Our target is a protein from the darkling beetle family, Tenebrionidae, that contains a short-chain dehydrogenase domain. The site centres on one face of a helix, where acidic side chains lie beside a greasy patch, and extends over a nearby strand and loops.

Here is the target sequence: MKANNINGHIIHINSIFGHNVPNYPNLNVYPASKYAVTALTETLRQELNQLGSKIRITSVSPGLVETELTTLNKKLTPDLKASLEKMPIIKSEDIADGVVYVLSTPEHVQVHELMIKPVGETY

And here is the starting binder, a nanobody: QVQLQESGGGLVQAGGSLRLSCAASGRTSNIEVMGWFRKAPGKEREFVAAIRIRRDRIYYADSVKGRFAFSRDNAKNTVYLQMNSLKPEDTAVYYCVAIAIPILPDHGVLIKFYWGQGTQVTVSS

The two are predicted to dock like this:
């Protein structure tokens, strides 16, 4: 694995809209939805503990990002589209702040979930 | 898609200094973090230092604070780790890492890690 696991720390991205599959190169985890990814993360954490593994696992859940807004606007009714276009967004640099924090924690600290939402988001 | 080339490792006596460099090439526009990890024999890889590219904020592991200095040359996509007051405990293979967080229309948010080949640092007592 080289994409989403460094030094025994698995970090994957979850979305408030249940979007996208996090990469997990040391274990073949295939997330399907936001709730399924959250449950799978906890199940995997518990299985790693049962195996005596020191591998840490963190779920990072960003709020609405600009690209998701653009994709959703193509598929939505006018009323829902107008509501979503008023929502504040998260940028990749905001997500990067969270990722570096998680990576910099000492080995005994397990960050289970980090949710990063913009101020004023109603979801 | 991103290639990292480290240099600057070597053998040095305790108390000495080394300067590591890591040059990034390829599709570097989505890189949000560059940093250094190290792996000593019999230990897990550990975080050393990282910089947030767009916010110029630098993070250090407690074990290297005050001794190591991270810097960046934006024009050359290159980061440096100045390692001063080296100790035998700093002996490790040092790996450069780049972290990209692309946001794609069809895939949403992704996180990608790119690693260098590593450079050996050996600190003799």
């Amino acid at each position: 694995m080289k994409a989403n696991n460094i030094n025994g720390h698995i970090i994957h991205i979850n979305s408030i809209f249940g979007h996208n599959v996090p990469n997990y190169p040391n274990l073949n985890v295939y997330p399907a939805s936001k709730y399924a990814v959250t449950a799978l993360t906890e199940t995997l954490r518990q299985e790693l503990n049962q195996l005596g593994s020191k591998i840490r696992i963190t779920s990072v859940s960003p709020g609405l990002v600009e690209t998701e807004l653009t994709t959703l606007n193509k598929k939505l009714t006018p009323d829902l589209k107008a509501s979503l276009e008023k929502m504040p967004i998260i940028k990749s640099e905001d997500i990067a702040d969270g990722v570096v924090y998680v990576l910099s924690t000492p080995e005994h600290v397990q960050v289970h979930e980090l949710m990063i939402k913009p101020v004023g988001e109603t979801y | 898609q991103v290639q990292l080339q480290e240099s600057g490792g070597g053998l040095v006596q305790a108390g000495g200094s080394l300067r590591l460099s890591c040059a990034a090439s390829g599709r570097t526009s989505n890189i949000e973090v560059m940093g250094w990890f190290r792996k000593a024999p019999g230990k897990e890889r550990e975080f050393v230092a990282a910089i947030r590219i767009r916010r110029d904020r630098i993070y250090y592991a407690d074990s290297v604070k005050g001794r190591f200095a991270f810097s960046r040359d934006n024009a050359k996509n290159t980061v440096y780790l100045q390692m001063n007051s080296l100790k035998p405990e700093d002996t490790a293979v040092y790996y450069c890492v780049a972290i990209a967080i692309p946001i794609l229309p069809d895939h949403g948010v992704l996180i990608k890690f790119y690693w260098g080949q590593g450079t050996q640092v050996t600190v003799s007592s």

We number each chain sequentially, without an antibody numbering scheme. All the structures and binding effects are computed, and would need confirming by experiment.

At the start, the binder's CDR2 arginines, R52, R54 and R55, face the target's acidic E93, D94 and D97. CDR3 lays hydrophobic side chains against target I13, V65, I95 and V99, and reaches N4 and I6 near the N terminus. Each trial modifies the best design so far, the incumbent.

## Trial 1: Position 105

We begin in CDR3, with P to G at position 105. According to the prediction, this variant binds worse than the incumbent. The proline rests against target T67, while the glycine variant has no reliable pose. Glycine removes the ring and frees the backbone, which may be costly in this version of the loop.

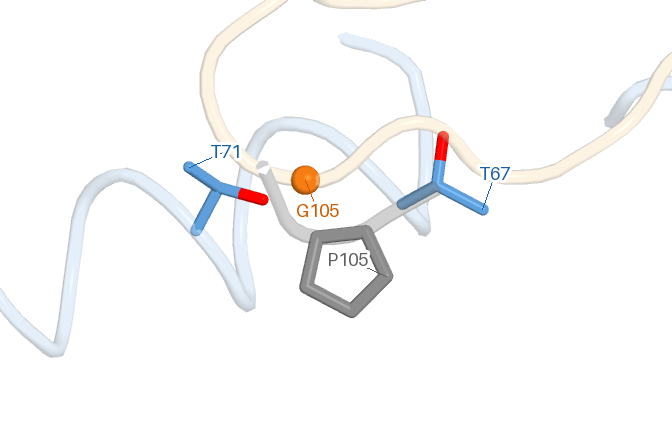
P to G at position 105 near target T67 and T71, with the old side chain gray, the new one orange and target residues blue. Dashes in these pictures mark polar contacts in a single prediction; the text goes by what most predictions agree on, which may be fewer bonds.

## Trial 2: Positions 104, 108 and 112

Next come L to P at position 104, G to P at 108 and K to T at 112. Predicted affinity goes down. Binder L104 only grazes target T67, whereas P104 packs against target I13, V65 and E68 and makes a backbone hydrogen bond to T67. The new P108 brushes target V37, and position 112 stays out of contact.

But the pose shifts. Although binder R55, Y59 and I101 gain interactions, binder E32 loses its hold on target S92 and A96. New contacts need not add up to a better design.

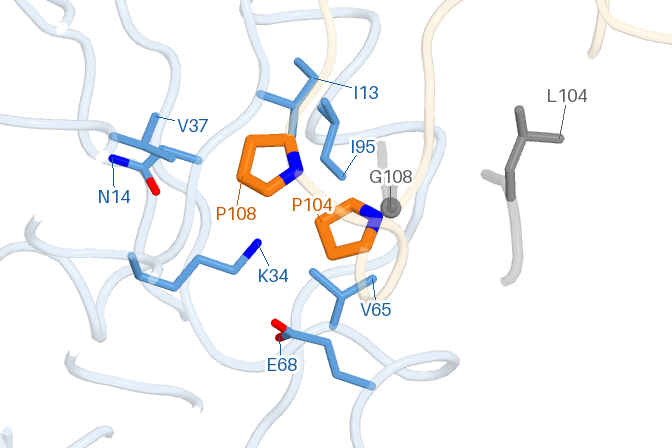
L to P at 104 and G to P at 108, overlaid on the new pose, near target I13, V37, V65 and E68.

## Trial 3: Position 112

With K to W at position 112, the binder is expected to bind less tightly. The lysine has no steady target contact, and the tryptophan variant cannot be placed with confidence. Trading a flexible, charged chain for a bulky ring might disturb CDR3, but the contacts offer no explanation.

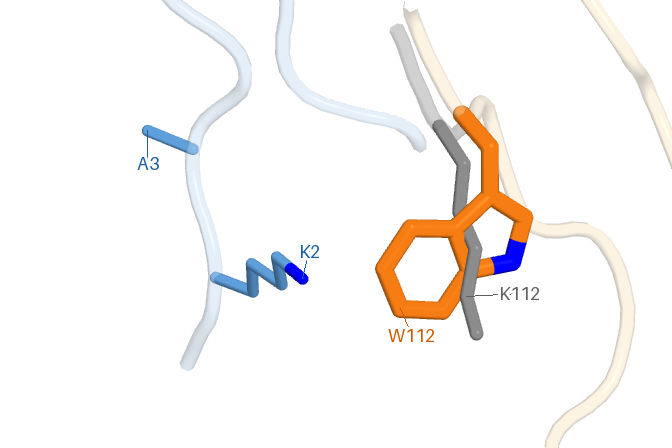
K to W at position 112, near target K2 and A3.

## Trial 4: Positions 99 and 111

Now we pair I to R at position 99 with I to L at 111. The modelled interface is far worse than the incumbent's. Binder I99 lightly touches target V99 and L103, and binder I111 packs against target I13 and V99. The variant has no dependable pose. A charge beside that greasy patch is a plausible culprit, though the leucine's different branching could also matter.

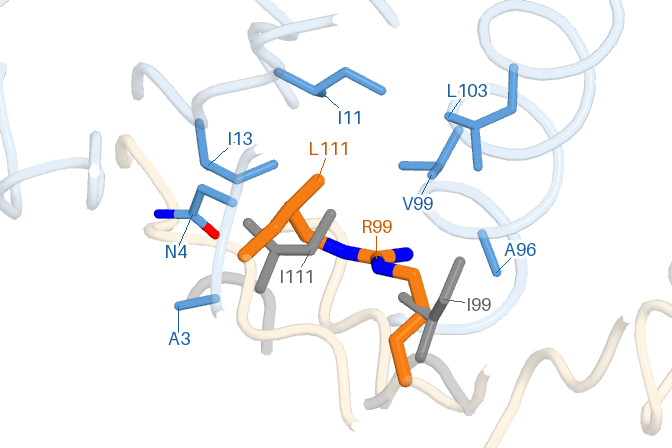
I to R at 99 and I to L at 111, overlaid on the earlier pose, near target I13, V99 and L103.

## Trial 5: Position 112

Changing K to R at position 112 leaves predicted affinity about where it was. The arginine just reaches target N4, where the lysine held nothing steadily. Meanwhile binder R52 loses its packing on target V100, and binder I103 on target V65. Another long, positive side chain seems tolerated, but we keep the incumbent.

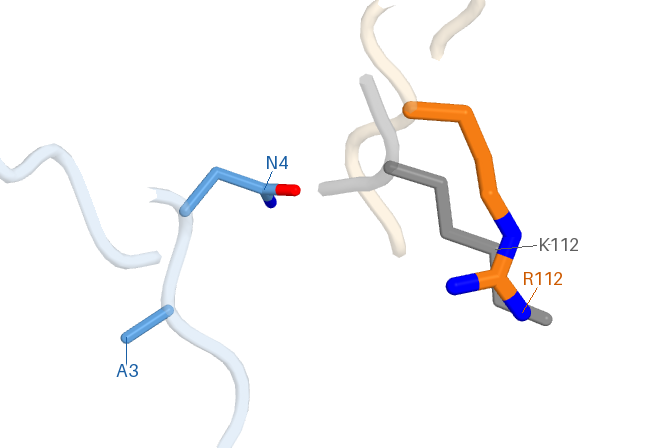
K to R at position 112, near target A3 and N4.

## Trial 6: Position 108

Here we assess G to S at position 108, and computed binding is weaker than the incumbent's. The glycine has no lasting contact with the target, and the serine variant yields no trustworthy pose. With no contact to lose, any cause may lie within the loop itself.

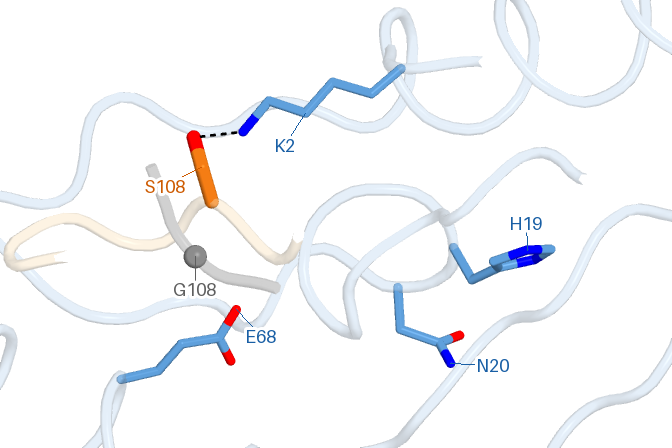
G to S at position 108, near target H19, N20 and E68.

## Trial 7: Positions 108 and 110

This variant combines G to N at position 108 with L to Y at 110, and is predicted to bind worse. Before the changes, binder G108 is out of contact and L110 only skims target N20. Afterwards the pose is uncertain. Both residues grow larger and more polar, and we cannot separate their effects.

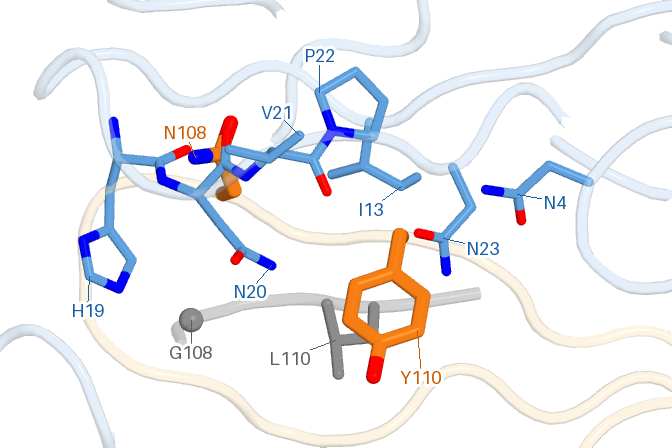
G to N at 108 and L to Y at 110, overlaid on the earlier pose, near target H19 and N20.

## Trial 8: Positions 99 and 103

We try I to K at both position 99 and position 103. Predicted affinity falls sharply. Binder I99 borders target V99 and L103. Binder I103 packs against target V65, T67 and S92, with a backbone hydrogen bond to T67. With the lysines, no convincing pose emerges. Burying a charge means stripping away its water, and these mostly uncharged surroundings probably offer little in return.

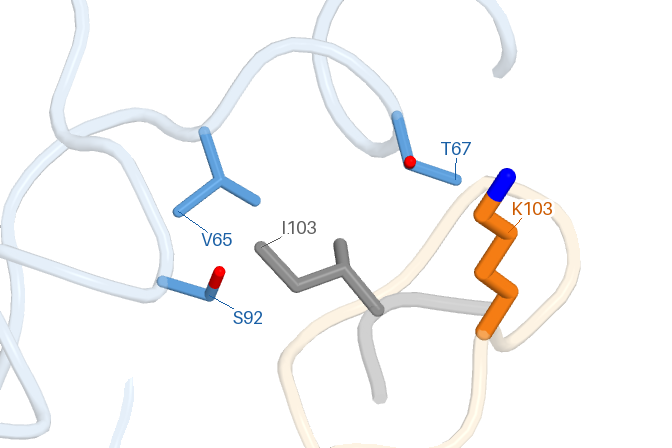
I to K at position 103, overlaid on the earlier pose, near target V65, T67 and S92.

## Trial 9: Positions 107 and 113

With H to T at position 107 and F to M at 113, we expect looser binding. Binder H107 scarcely meets target H19, while F113 lies against target N4 and I6. The variant's placement is unreliable. Methionine stays hydrophobic but lacks the flat ring, which may matter, although the threonine could share the blame.

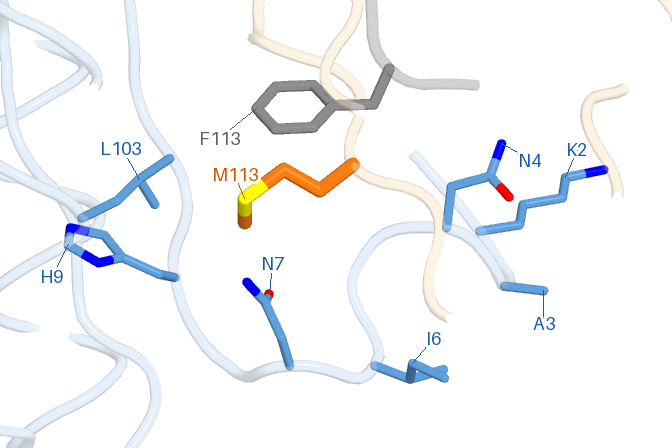
F to M at position 113, near target N4, I6 and L103.

## Trial 10: Position 113

Now take F to N at position 113, alone. The predicted interface is far poorer than the incumbent's. The phenylalanine packs on target N4 and I6, and the asparagine variant has no credible pose. Since this is a single change, we can infer that a small polar amide is a poor substitute for the large hydrophobic ring.

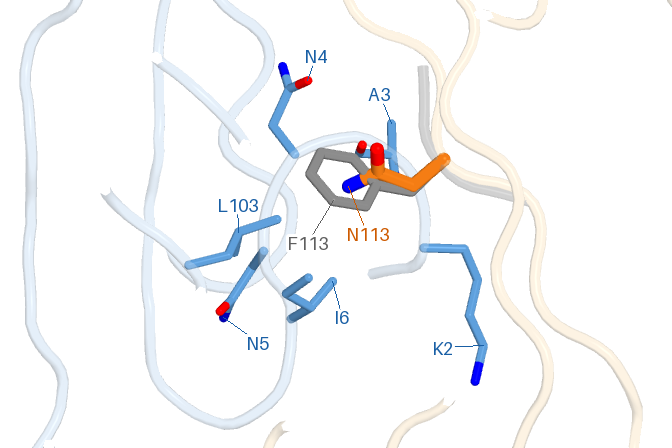
F to N at position 113, overlaid on the earlier pose, near target N4, I6 and L103.

## Trial 11: Positions 99, 104 and 110

Together, I to L at position 99, L to Y at 104 and L to F at 110 decrease the binder's predicted affinity. The original residues only graze the target: 99 at V99 and L103, 104 at T67, and 110 at N20. The variant's pose is unresolved. No charge is added, so shape or bulk may be the difficulty.

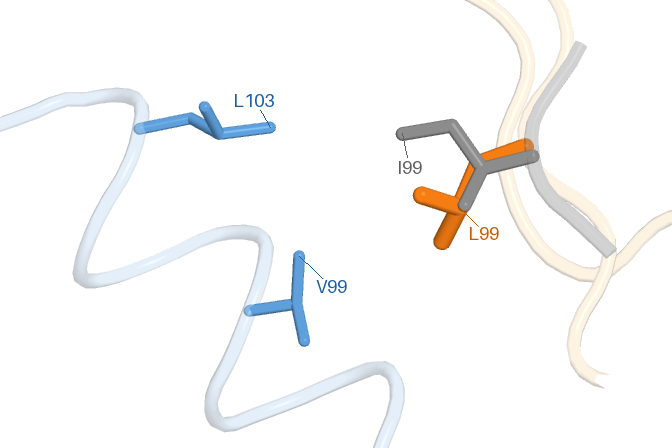
I to L at position 99, near target V99 and L103.

## Trial 12: Position 52

We move to CDR2 and assess R to T at position 52. Modelled binding is stronger than the incumbent's. The arginine lies across target E93, A96, D97 and V100, with a salt bridge to D97 and a hydrogen bond to the E93 backbone. Threonine keeps just a hydrogen bond to D97 and packing against V100.

Why would giving up a salt bridge help? Perhaps a short side chain, with a hydroxyl for the acid and a methyl for the valine, fits the helix more comfortably. This variant becomes the incumbent.

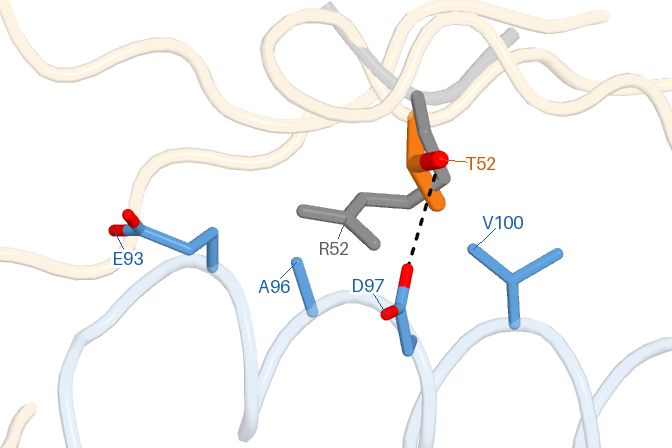
R to T at position 52, near target E93, A96, D97 and V100.

## Trial 13: Positions 33, 105 and 111

We combine V to I at position 33, P to G at 105 and I to V at 111. The prediction is that this variant binds better. In CDR1, the valine touches target V100, and the longer isoleucine covers A96 and V99 as well. Binder position 105 lets go of target T67. Binder I111 packs on target I13 and V99, with a backbone hydrogen bond to N4. V111 instead packs on target I11 and I13 and bonds backbone to backbone with I11, as paired strands do.

The pose shifts, bringing binder E44, R45 and F47 against target E107, I6 and V100, respectively. Binder E32 loses target S92, but also escapes the like charge of target E93. We carry all three changes forward without crediting any one. Notice that the same glycine fared worse alone in trial 1, so context seems to matter.

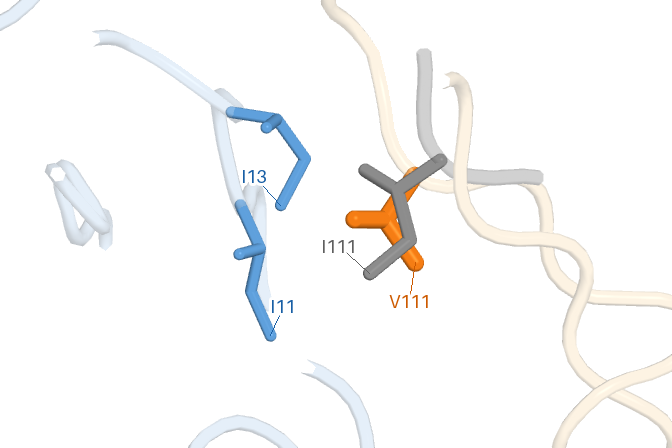
I to V at position 111, overlaid on the new pose, near target I11 and I13.

## Trial 14: Positions 106 and 108

Next are D to G at position 106 and G to D at 108. Predicted affinity goes up. Neither position has a steady target contact, before or after. Elsewhere, binder L104 gains packing on target I13 and P62, and binder A50 on target V100. Swapping the flexible glycine and the charged aspartate may let the loop settle differently. Both changes join the incumbent.

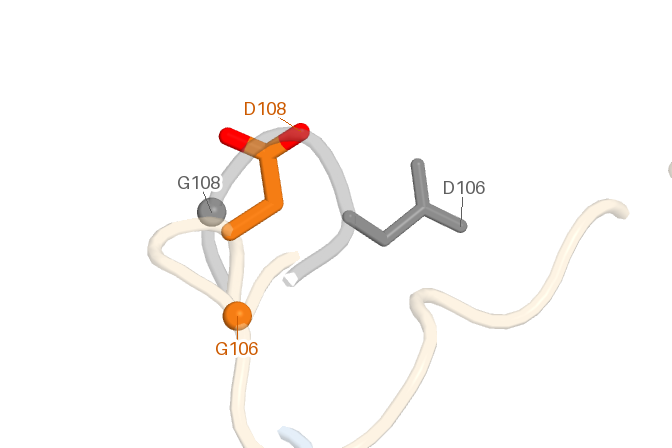
D to G at 106 and G to D at 108, overlaid on the new pose, with no target residue close enough to draw.

## Trial 15: Position 29

With S to D at position 29, in CDR1, the binder is expected to bind about as tightly. Neither residue engages the target steadily, so the added charge apparently has no partner. Binder A50 loses its contact with target V100, and the incumbent stays.

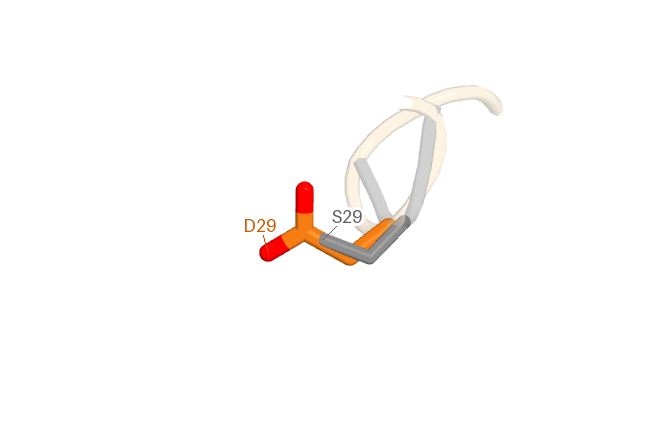
S to D at position 29, with no target residue close enough to draw.

## Trial 16: Positions 54, 99 and 105

We make R to K at position 54, I to F at 99 and G to K at 105. The computed interface is much worse than the incumbent's. Binder K54 keeps the arginine's hydrogen bond to target S92 but loses its packing on E93. Binder F99 presses on target L103, which the isoleucine only brushes. Binder K105 gives up the glycine's faint contacts with target Y30, E68 and T71.

Packing also disappears between binder A50, I103 and L104 and target V100, T67 and I13, respectively. The larger CDR3 side chains may be unseating their neighbours, but no change is isolated.

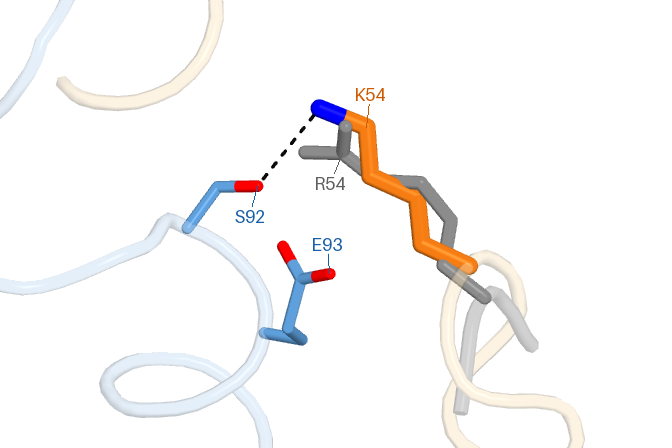
R to K at position 54, near target S92 and E93.

## What this target wants

The best design overall comes from trial 14. It carries I33, T52, G105, G106, D108 and V111, and is predicted to bind far better than the start, with a confidently modelled interface.

Here is its sequence: QVQLQESGGGLVQAGGSLRLSCAASGRTSNIEIMGWFRKAPGKEREFVAAITIRRDRIYYADSVKGRFAFSRDNAKNTVYLQMNSLKPEDTAVYYCVAIAIPILGGHDVLVKFYWGQGTQVTVSS

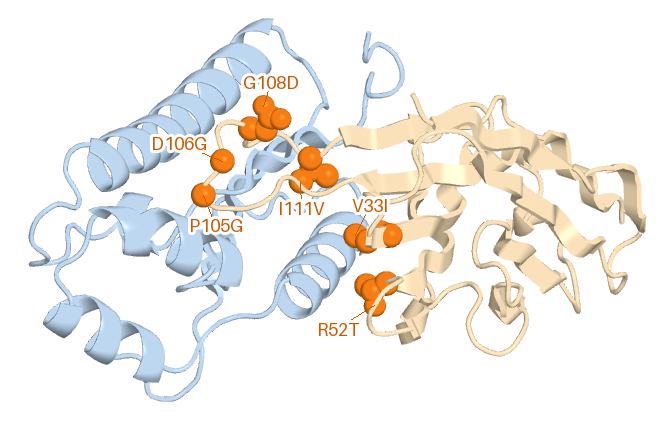
The whole final complex, with the target pale blue, the binder pale orange and side chains that differ from the start as orange spheres.

The predictions favor hydrophobic cover for the target helix at A96, V99, V100 and L103, supplied by binder I33, F37, F47, A50, I101 and F113. For its acidic end, they favor a short hydrogen-bonding threonine at binder 52, with Y59 also bonding to target D97. Binder R55 pairs with target D94 and D97, and R54 bonds to target S92.

Along the target strand, the favored design has valines at binder 109 and 111, pairing backbones with target I13 and I11. Binder I103 and L104 add aliphatic packing around target T67, and the glycine at 106 and aspartate at 108 are favored as a pair.

The predictions argue against a small polar residue at binder 113 and tryptophan at 112. They also suggest keeping charge away from binder 99 and 103. Every replacement of I99 fared worse, though always alongside other changes, so isoleucine is the cautious choice there.